Engineer: The target is a DUF440 domain-containing protein, possibly just one domain of it. Its sequence is: MSNVLALKFSNAEPDQLLGTLSVEEVMEVLKERVRSEVVEEVRGDYQGQIDDLECQLDEEGDWRNDAESWECDAIGLYRAIEAAIELPWTEGLPLLRQAMAEYGKDID

The starting design is a 67-residue minibinder: MAKSRRSDEEKREAKNMIYKKLIKKFKKIFSKKLKKAKGSPKGRKIVIRVLAKALKIIIREVEEAPS

Structure prediction before any mutation:
Amino acid sequence: MSNVLALKFSNAEPDQLLGTLSVEEVMEVLKERVRSEVVEEVRGDYQGQIDDLECQLDEEGDWRNDAESWECDAIGLYRAIEAAIELPWTEGLPLLRQAMAEYGKDID
Amino acid sequence: MAKSRRSDEEKREAKNMIYKKLIKKFKKIFSKKLKKAKGSPKGRKIVIRVLAKALKIIIREVEEAPS
């Protein structure tokens, strides 16, 4: 499949300075990875949980509380992203790292 | 030091342009994916987790870029 990003690459000389991938290539890889990881995480989360749902209906409130905690963390990350856009990378990256430590939970 | 190489300030400005483009595009993806998962608390948690992982990758890629 042809890479439409390569057609736009010719006028983005700063992208060549990364030495790895252009902005468009990073975004395409990221989009594909997000889709793939969502499918895998949903499959992994729900296949094991189907059997648990029969035994854990009274724990449904715990799932909702956990989901609300993740929503609050997502808001914190989003606000940090909005702030980072207004800053040069030298200030924006530390801000994003701090937000990841505060709201991103330990995802490795 | 070769005269054909860009100055450190030119490299820093180029990196800043890429950083800004990448963060702006990621913000749009963040919002779009969360809207798609609206009404599914478990689905939103999974999407948020994946988006946080993607942000971690973006931070690493920008930091590792030459400057």
């Amino acid at each position: 499949m042809s890479n439409v990003l390569a057609l736009k690459f010719s006028n983005a000389e700063p992208d060549q300075l990364l030495g790895t991938l252009s902005v468009e290539e990073v975004m395409e890889v990221l989009k594909e990875r997000v889709r793939s990881e969502v499918v895998e995480e949903v499959r992994g989360d729900y296949q094991g949980q189907i059997d648990d749902l029969e035994c854990q209906l009274d724990e449904e409130g715990d799932w909702r509380n956990d989901a609300e905690s993740w929503e609050c963390d997502a808001i914190g990350l989003y606000r940090a992203i909005e702030a980072a856009i207004e800053l040069p990378w030298t200030e924006g990256l530390p801000l994003l790292r701090q937000a990841m430590a505060e709201y991103g939970k330990d995802i490795d | 030091m070769a005269k054909s190489r860009r100055s450190d300030e030119e490299k820093r400005e180029a990196k800043n342009m890429i950083y800004k483009k990448l963060i702006k595009k990621f913000k749009k993806i963040f919002s779009k994916k969360l809207k798609k998962a609206k009404g599914s608390p478990k689905g939103r948690k999974i999407v948020i987790r994946v988006l946080a992982k993607a942000l971690k990758i973006i931070i690493r890629e920008v930091e590792e870029a030459p400057s």

What is its site on the target like?

Analyst: It is mostly helical. The binder's two helices lie against a hydrophobic surface that includes target L77, Y78, I81, I85, L96 and M100, bordered by W70, W89 and charged residues such as D66, E71 and R97. All the structures and binding effects here come from computation, not measurement.

Engineer: With the starting design as the reference, is the A14L variant a weaker or stronger partner for the target?

Analyst: Weaker, the prediction says. Neither alanine nor leucine at this helix 1 position keeps a lasting contact with the target, and binder I18 loses its packing against target V23. The larger side chain may disturb its neighbors while adding nothing itself.

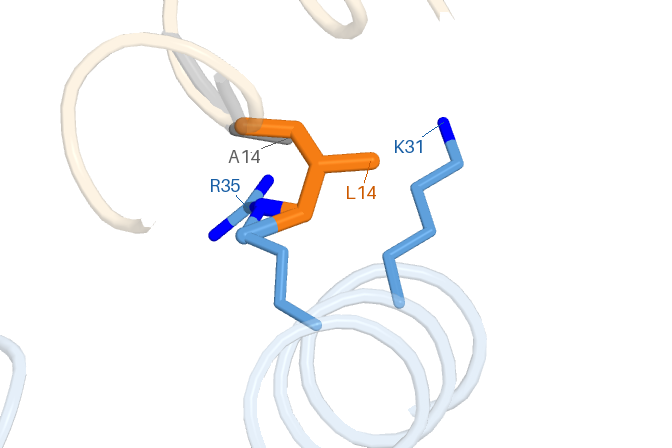
A14L near target K31 and R35, with the old binder laid onto the new pose, the old side chain gray, the new one orange and target residues blue. Here and below, any dashes link polar atoms that lie close in one sampled model; the discussion ignores those that don't recur across predictions.

Engineer: Imagine a design that differs from the reference only by L55I. How would its affinity compare?

Analyst: Its predicted affinity is far lower. Binder L55, in helix 2, rests against target I81 and M100, whereas the isoleucine design cannot be placed reliably. Isoleucine is equally hydrophobic but branches closer to the backbone, so shape probably matters here.

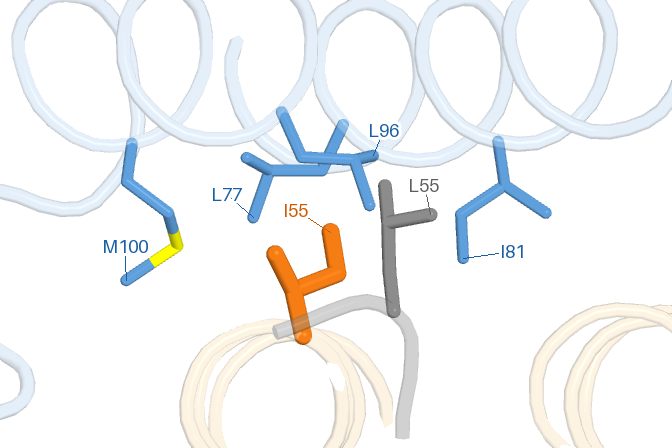
L55I with target L77, I81, L96 and M100.

Engineer: Is the F26L variant worse at binding than the reference?

Analyst: Yes, it is predicted to be much worse. The ring of binder F26, in helix 1, lies against target I81. With leucine the binding arrangement becomes uncertain, perhaps because the smaller side chain cannot fill that space.

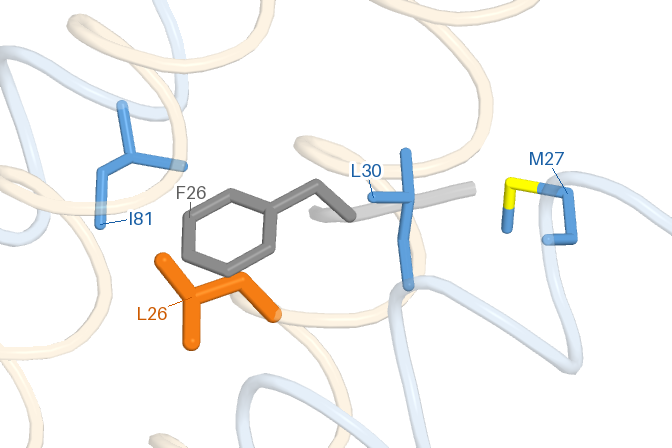
F26L with target M27, L30 and I81.

Engineer: Is binding lower or higher after F30L?

Analyst: Far lower, as computed. Binder F30 reaches from helix 1 across target A74, L77, Y78 and I81. The leucine design has no dependable pose to inspect, but a broad ring plausibly covers this patch better.

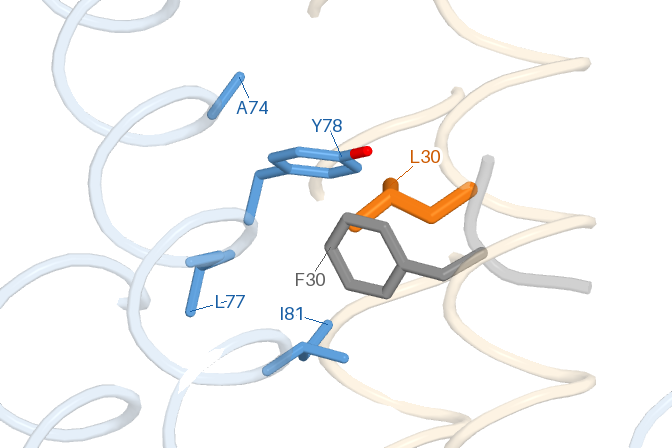
F30L with target A74, L77, Y78 and I81.

Engineer: Is the binder improved by I59L?

Analyst: It appears not; predicted binding worsens sharply. Binder I59, in helix 2, nestles against target L93 and L96, and after the mutation the binder's placement is unclear. The two side chains are the same size, which again points to shape.

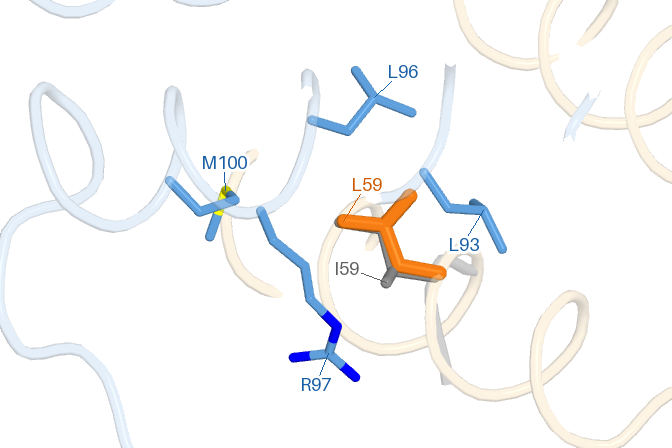
I59L with target L93, L96, R97 and M100, the variant laid onto the earlier pose.

Engineer: Does R44Y make a weaker or stronger partner?

Analyst: A weaker one, by prediction. Binder R44, in helix 2, lies against target E71 and forms a salt bridge with it. Tyrosine lacks the positive charge for that pairing, a likely cause, though this complex is too uncertain to show new contacts.

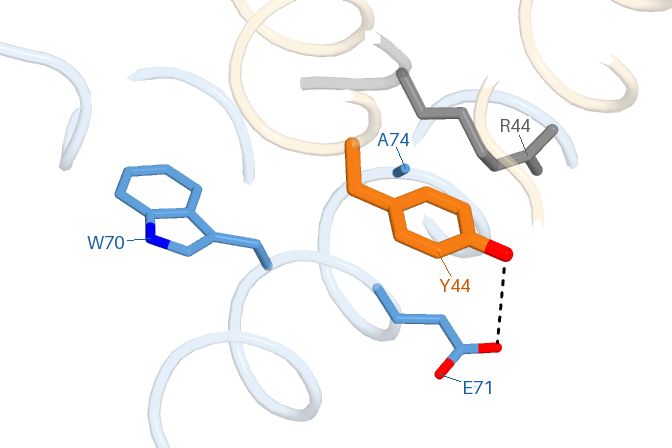
R44Y with target W70, E71 and A74.

Engineer: Suppose the only change is K15E. How does affinity compare?

Analyst: It is expected to fall far below that of the reference. Binder K15, in helix 1, leans on target W89, and no convincing arrangement emerges with glutamate. Lysine's long, positively charged side chain may suit both the tryptophan ring and this generally acidic target better.

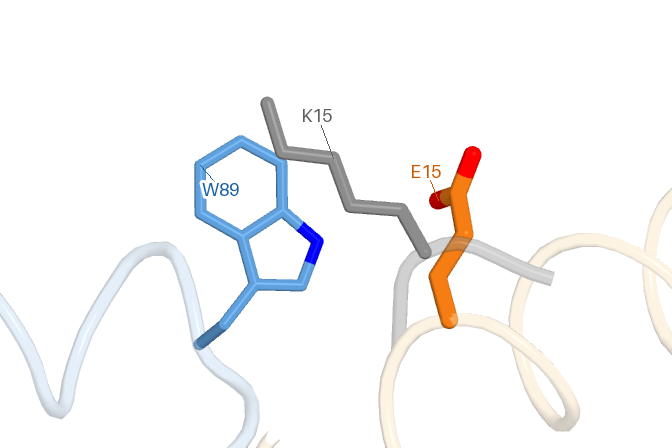
K15E with target W89.

Engineer: Does the K21W design bind worse than the reference?

Analyst: Yes, its modelled binding is worse. Binder K21, in helix 1, touches target V23, but tryptophan finds no stable partner. The binder shifts, its I18 leaving target V23 and its L22 and K25 leaving target M27, which suggests the bulky ring fits poorly.

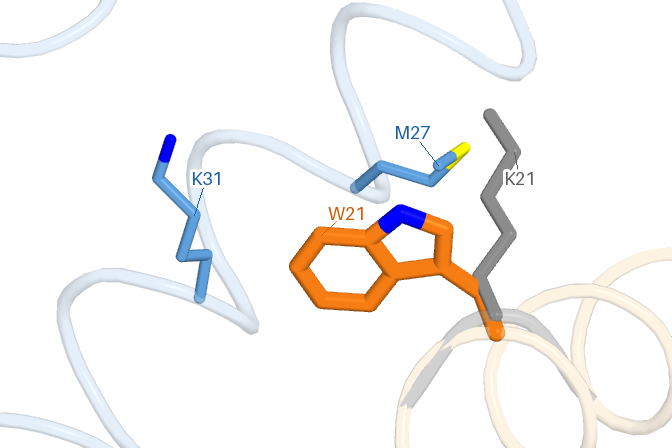
K21W near target M27 and K31, the old binder laid onto the new pose.

Engineer: Is binding lower or higher after I23L?

Analyst: Higher, as predicted, and this design becomes the reference. In helix 1, binder I23 touches only target I85, while leucine also reaches A84 and L96. Binder A52 gains contact with target I107, although binder K27 loses its packing and salt bridge with target E82. Fuller hydrophobic packing seems to outweigh that loss.

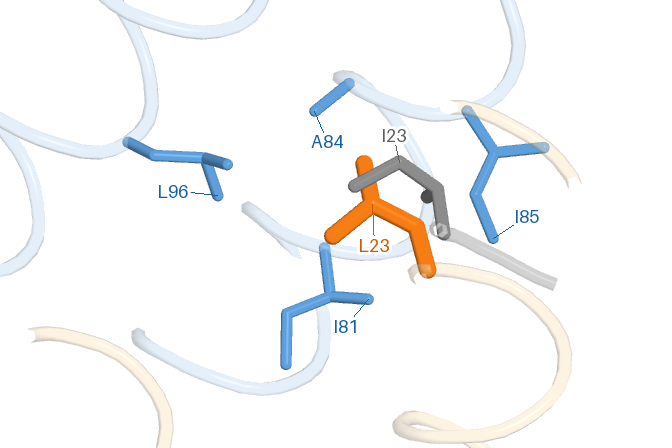
I23L with target I81, A84, I85 and L96.

Engineer: With I23L kept, is the binder improved by A52I?

Analyst: It appears so; computed binding strengthens. Binder A52, in helix 2, meets only target I107, whereas isoleucine extends to L77, M100 and G104 as well, probably filling space that alanine leaves empty. Binder R49 also picks up contact with target I107. The reference is now I23L+A52I.

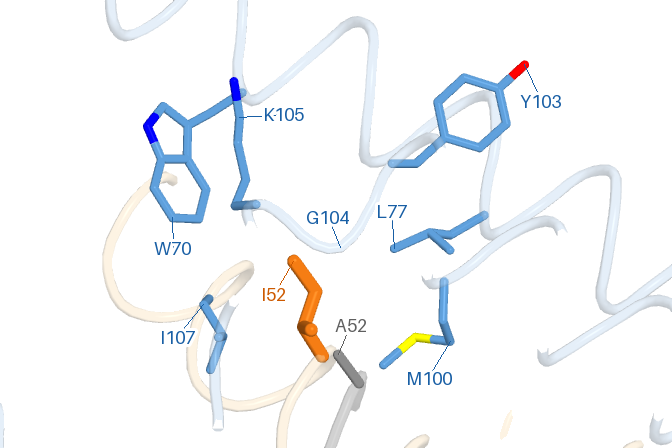
A52I with target residues including L77, M100, G104 and I107.

Engineer: Against that reference, is the S40N variant a weaker or stronger partner?

Analyst: Apparently neither; the predictions are about level, so the reference stays. Binder position 40 lies in the loop between the helices, where neither small polar side chain steadily engages the target.

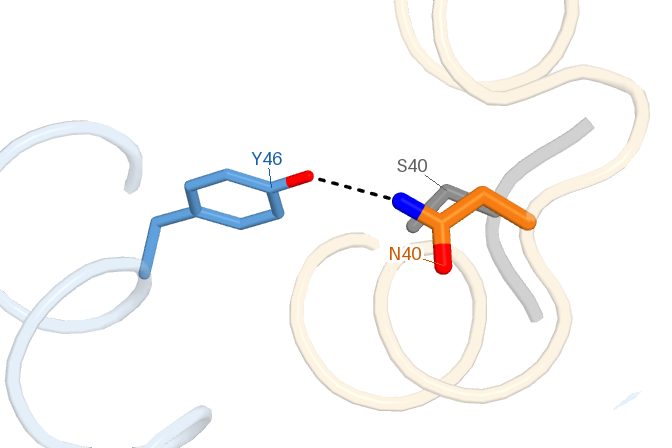
S40N near target Y46.

Engineer: Picture the reference with just G39K added. What happens to affinity?

Analyst: It is predicted to drop steeply. Neither residue at this loop position holds on to the target, yet the binder moves. Its K38 gains a salt bridge to target E71 while its R44 loses one, and binder L34 replaces F30 against target A74. Glycine may allow a turn that positions the helices.

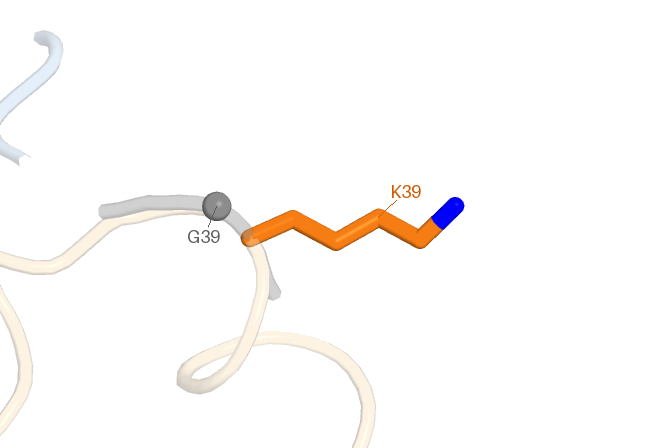
G39K, with the old binder laid onto the new pose and no target residue close enough to draw.

Engineer: Is the R44L variant worse at binding?

Analyst: Yes, far worse in the prediction. Leucine lies against target W70 and E71 but gives up arginine's salt bridge to E71, and binder K45 loses its bridge to target D66. New packing, such as binder P41 on target A67, seems not to compensate. Together with R44Y, this suggests the charge matters.

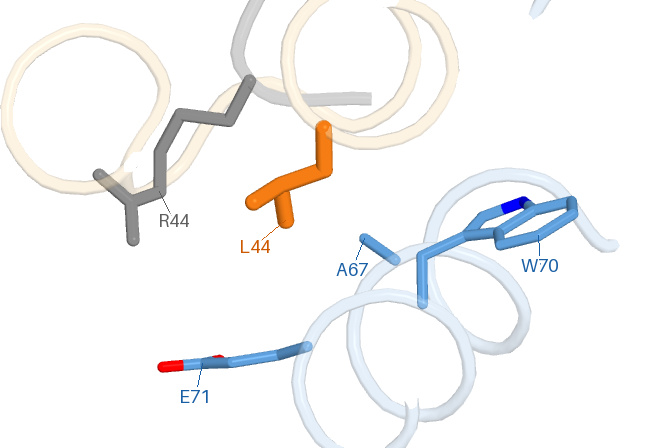
R44L with target A67, W70 and E71.

Engineer: Does K27A leave binding lower or higher?

Analyst: Much lower, as modelled. Binder K27 stretches from helix 1 over target Y78, I81 and I85, which alanine only grazes. The reference already lacks the salt bridge to target E82, so lysine's long hydrocarbon stem is probably what is missed.

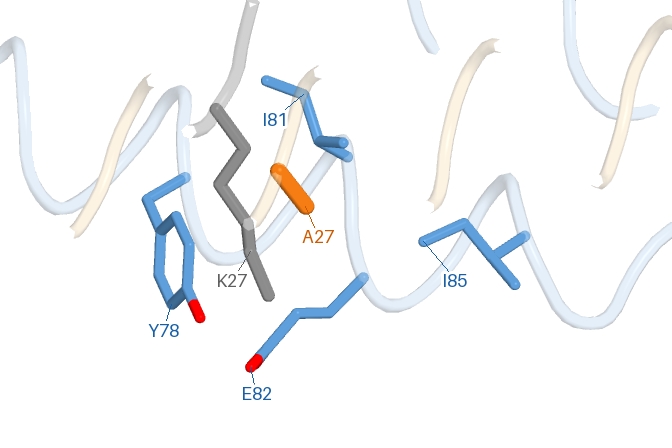
K27A with target Y78, I81, E82 and I85.

Engineer: Does F26L improve the binder now that it carries I23L+A52I?

Analyst: It appears not; predicted binding again worsens greatly. Leucine only brushes target I81, where phenylalanine sits snugly. The binder shifts and its F30 also loses target I81. Despite gains elsewhere, including binder V62 on target W89, the ring seems needed in both backgrounds.

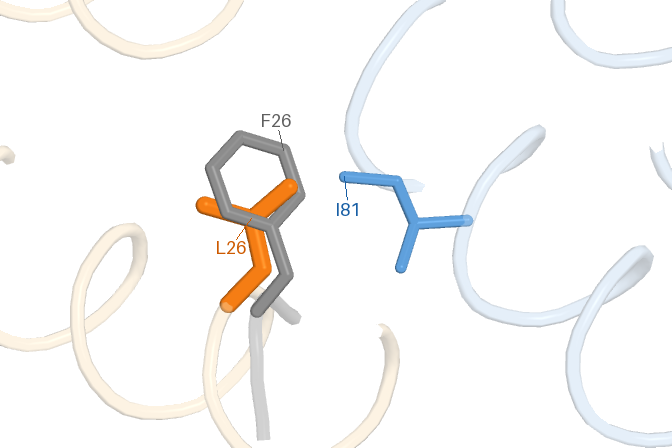
F26L with target I81, the old binder laid onto the new pose.

Engineer: Is the S31L design a weaker or stronger partner?

Analyst: Far weaker, the computation suggests. Serine and leucine at this helix 1 position both make only glancing contact with target Y78. Binder I48 loses its packing with target E71, but the contacts do not explain so large a drop.

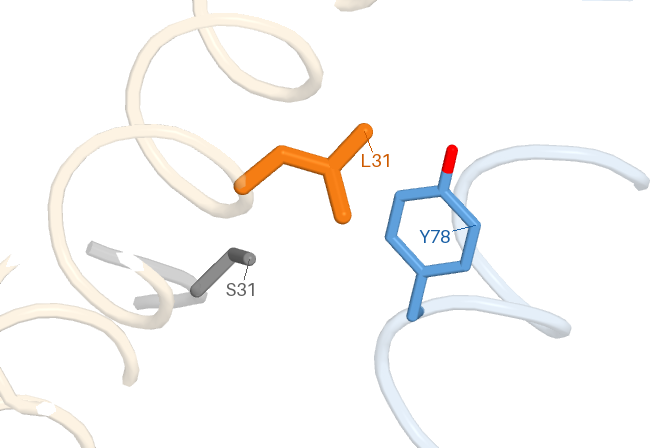
S31L with target Y78.

Engineer: If a design differs only by I46E, how does its affinity compare?

Analyst: Its expected affinity is much lower. Binder I46, in helix 2, just skims target Y46, and glutamate makes no lasting contact. The binder repositions, bringing its V47 onto target Y46 but pulling its I48, R49 and K53 from their packing on target E71, W70 and I107, respectively. Repulsion from the acidic target may contribute.

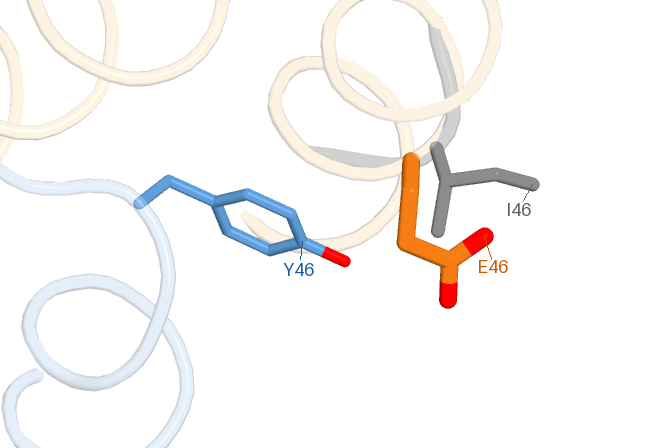
I46E near target Y46, the old binder laid onto the new pose.

Engineer: Is the E61I variant a worse binder than the reference?

Analyst: Yes, by a wide predicted margin. Binder E61, in helix 2, forms a salt bridge with target R33, while isoleucine meets target L17 instead. Distant contacts change too: binder K42 pairs with target D52, and binder I48 and R49 lose target E71 and W70.

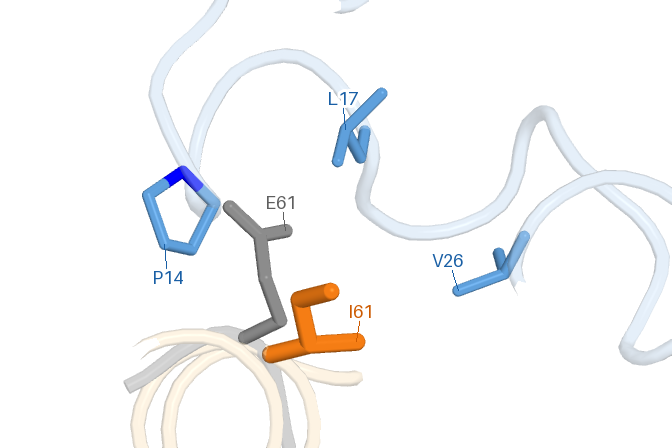
E61I with target P14, L17 and V26.

Engineer: Is binding lower or higher after E61D?

Analyst: Neither; it is predicted to be essentially the same, and the reference stands. The shorter aspartate also loses the bridge to target R33, so that loss alone cannot explain E61I. Keeping a negative or simply polar side chain may matter more.

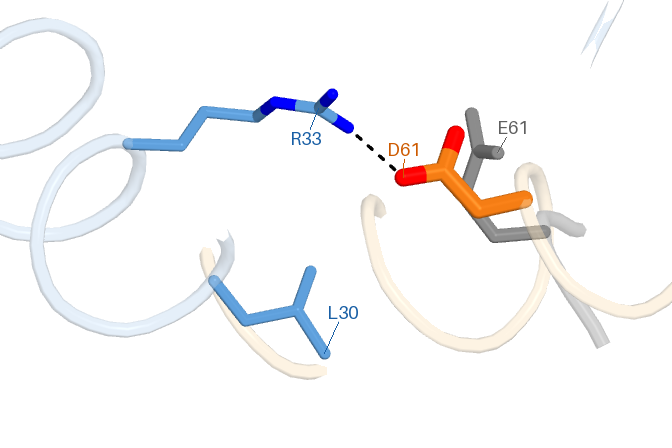
E61D with target L30 and R33.

Engineer: Which design is best overall?

Analyst: I23L+A52I, which is predicted to bind far better than the start and has a confidently modelled interface. Its sequence is: MAKSRRSDEEKREAKNMIYKKLLKKFKKIFSKKLKKAKGSPKGRKIVIRVLIKALKIIIREVEEAPS

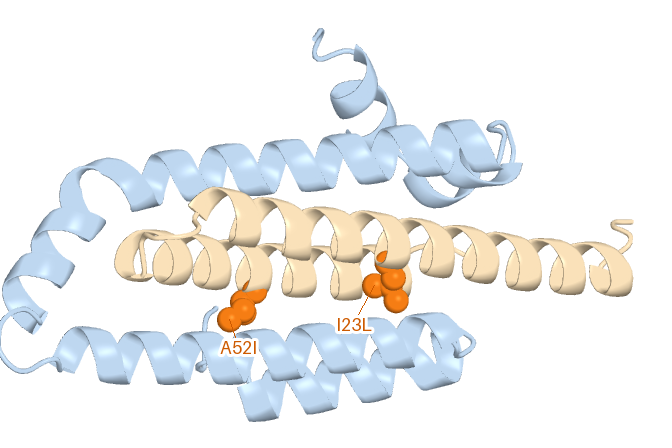
The whole final complex, with the target pale blue, the binder pale orange and the side chains from I23L+A52I as orange spheres.

Engineer: So what does this target want from a binder?

Analyst: The predictions favor a closely fitted hydrophobic center. That means leucine at binder position 23 against target A84, I85 and L96, and isoleucine at binder position 52 against target L77, M100, G104 and I107. Around these, they favor the binder's aromatic F26 and F30, the particular branching of L55 and I59, and the long stem of K27.

At the edges, they favor binder K15 against target W89, binder R44 paired with target E71, and an acidic residue of either length at binder position 61. They disfavor shrinking the rings, removing the charge at binder position 44, or putting glutamate at 15 or 46. They also argue against replacing the binder's loop G39 or adding hydrophobic bulk at its positions 14, 21 and 31, even though these make little or no direct contact with the target.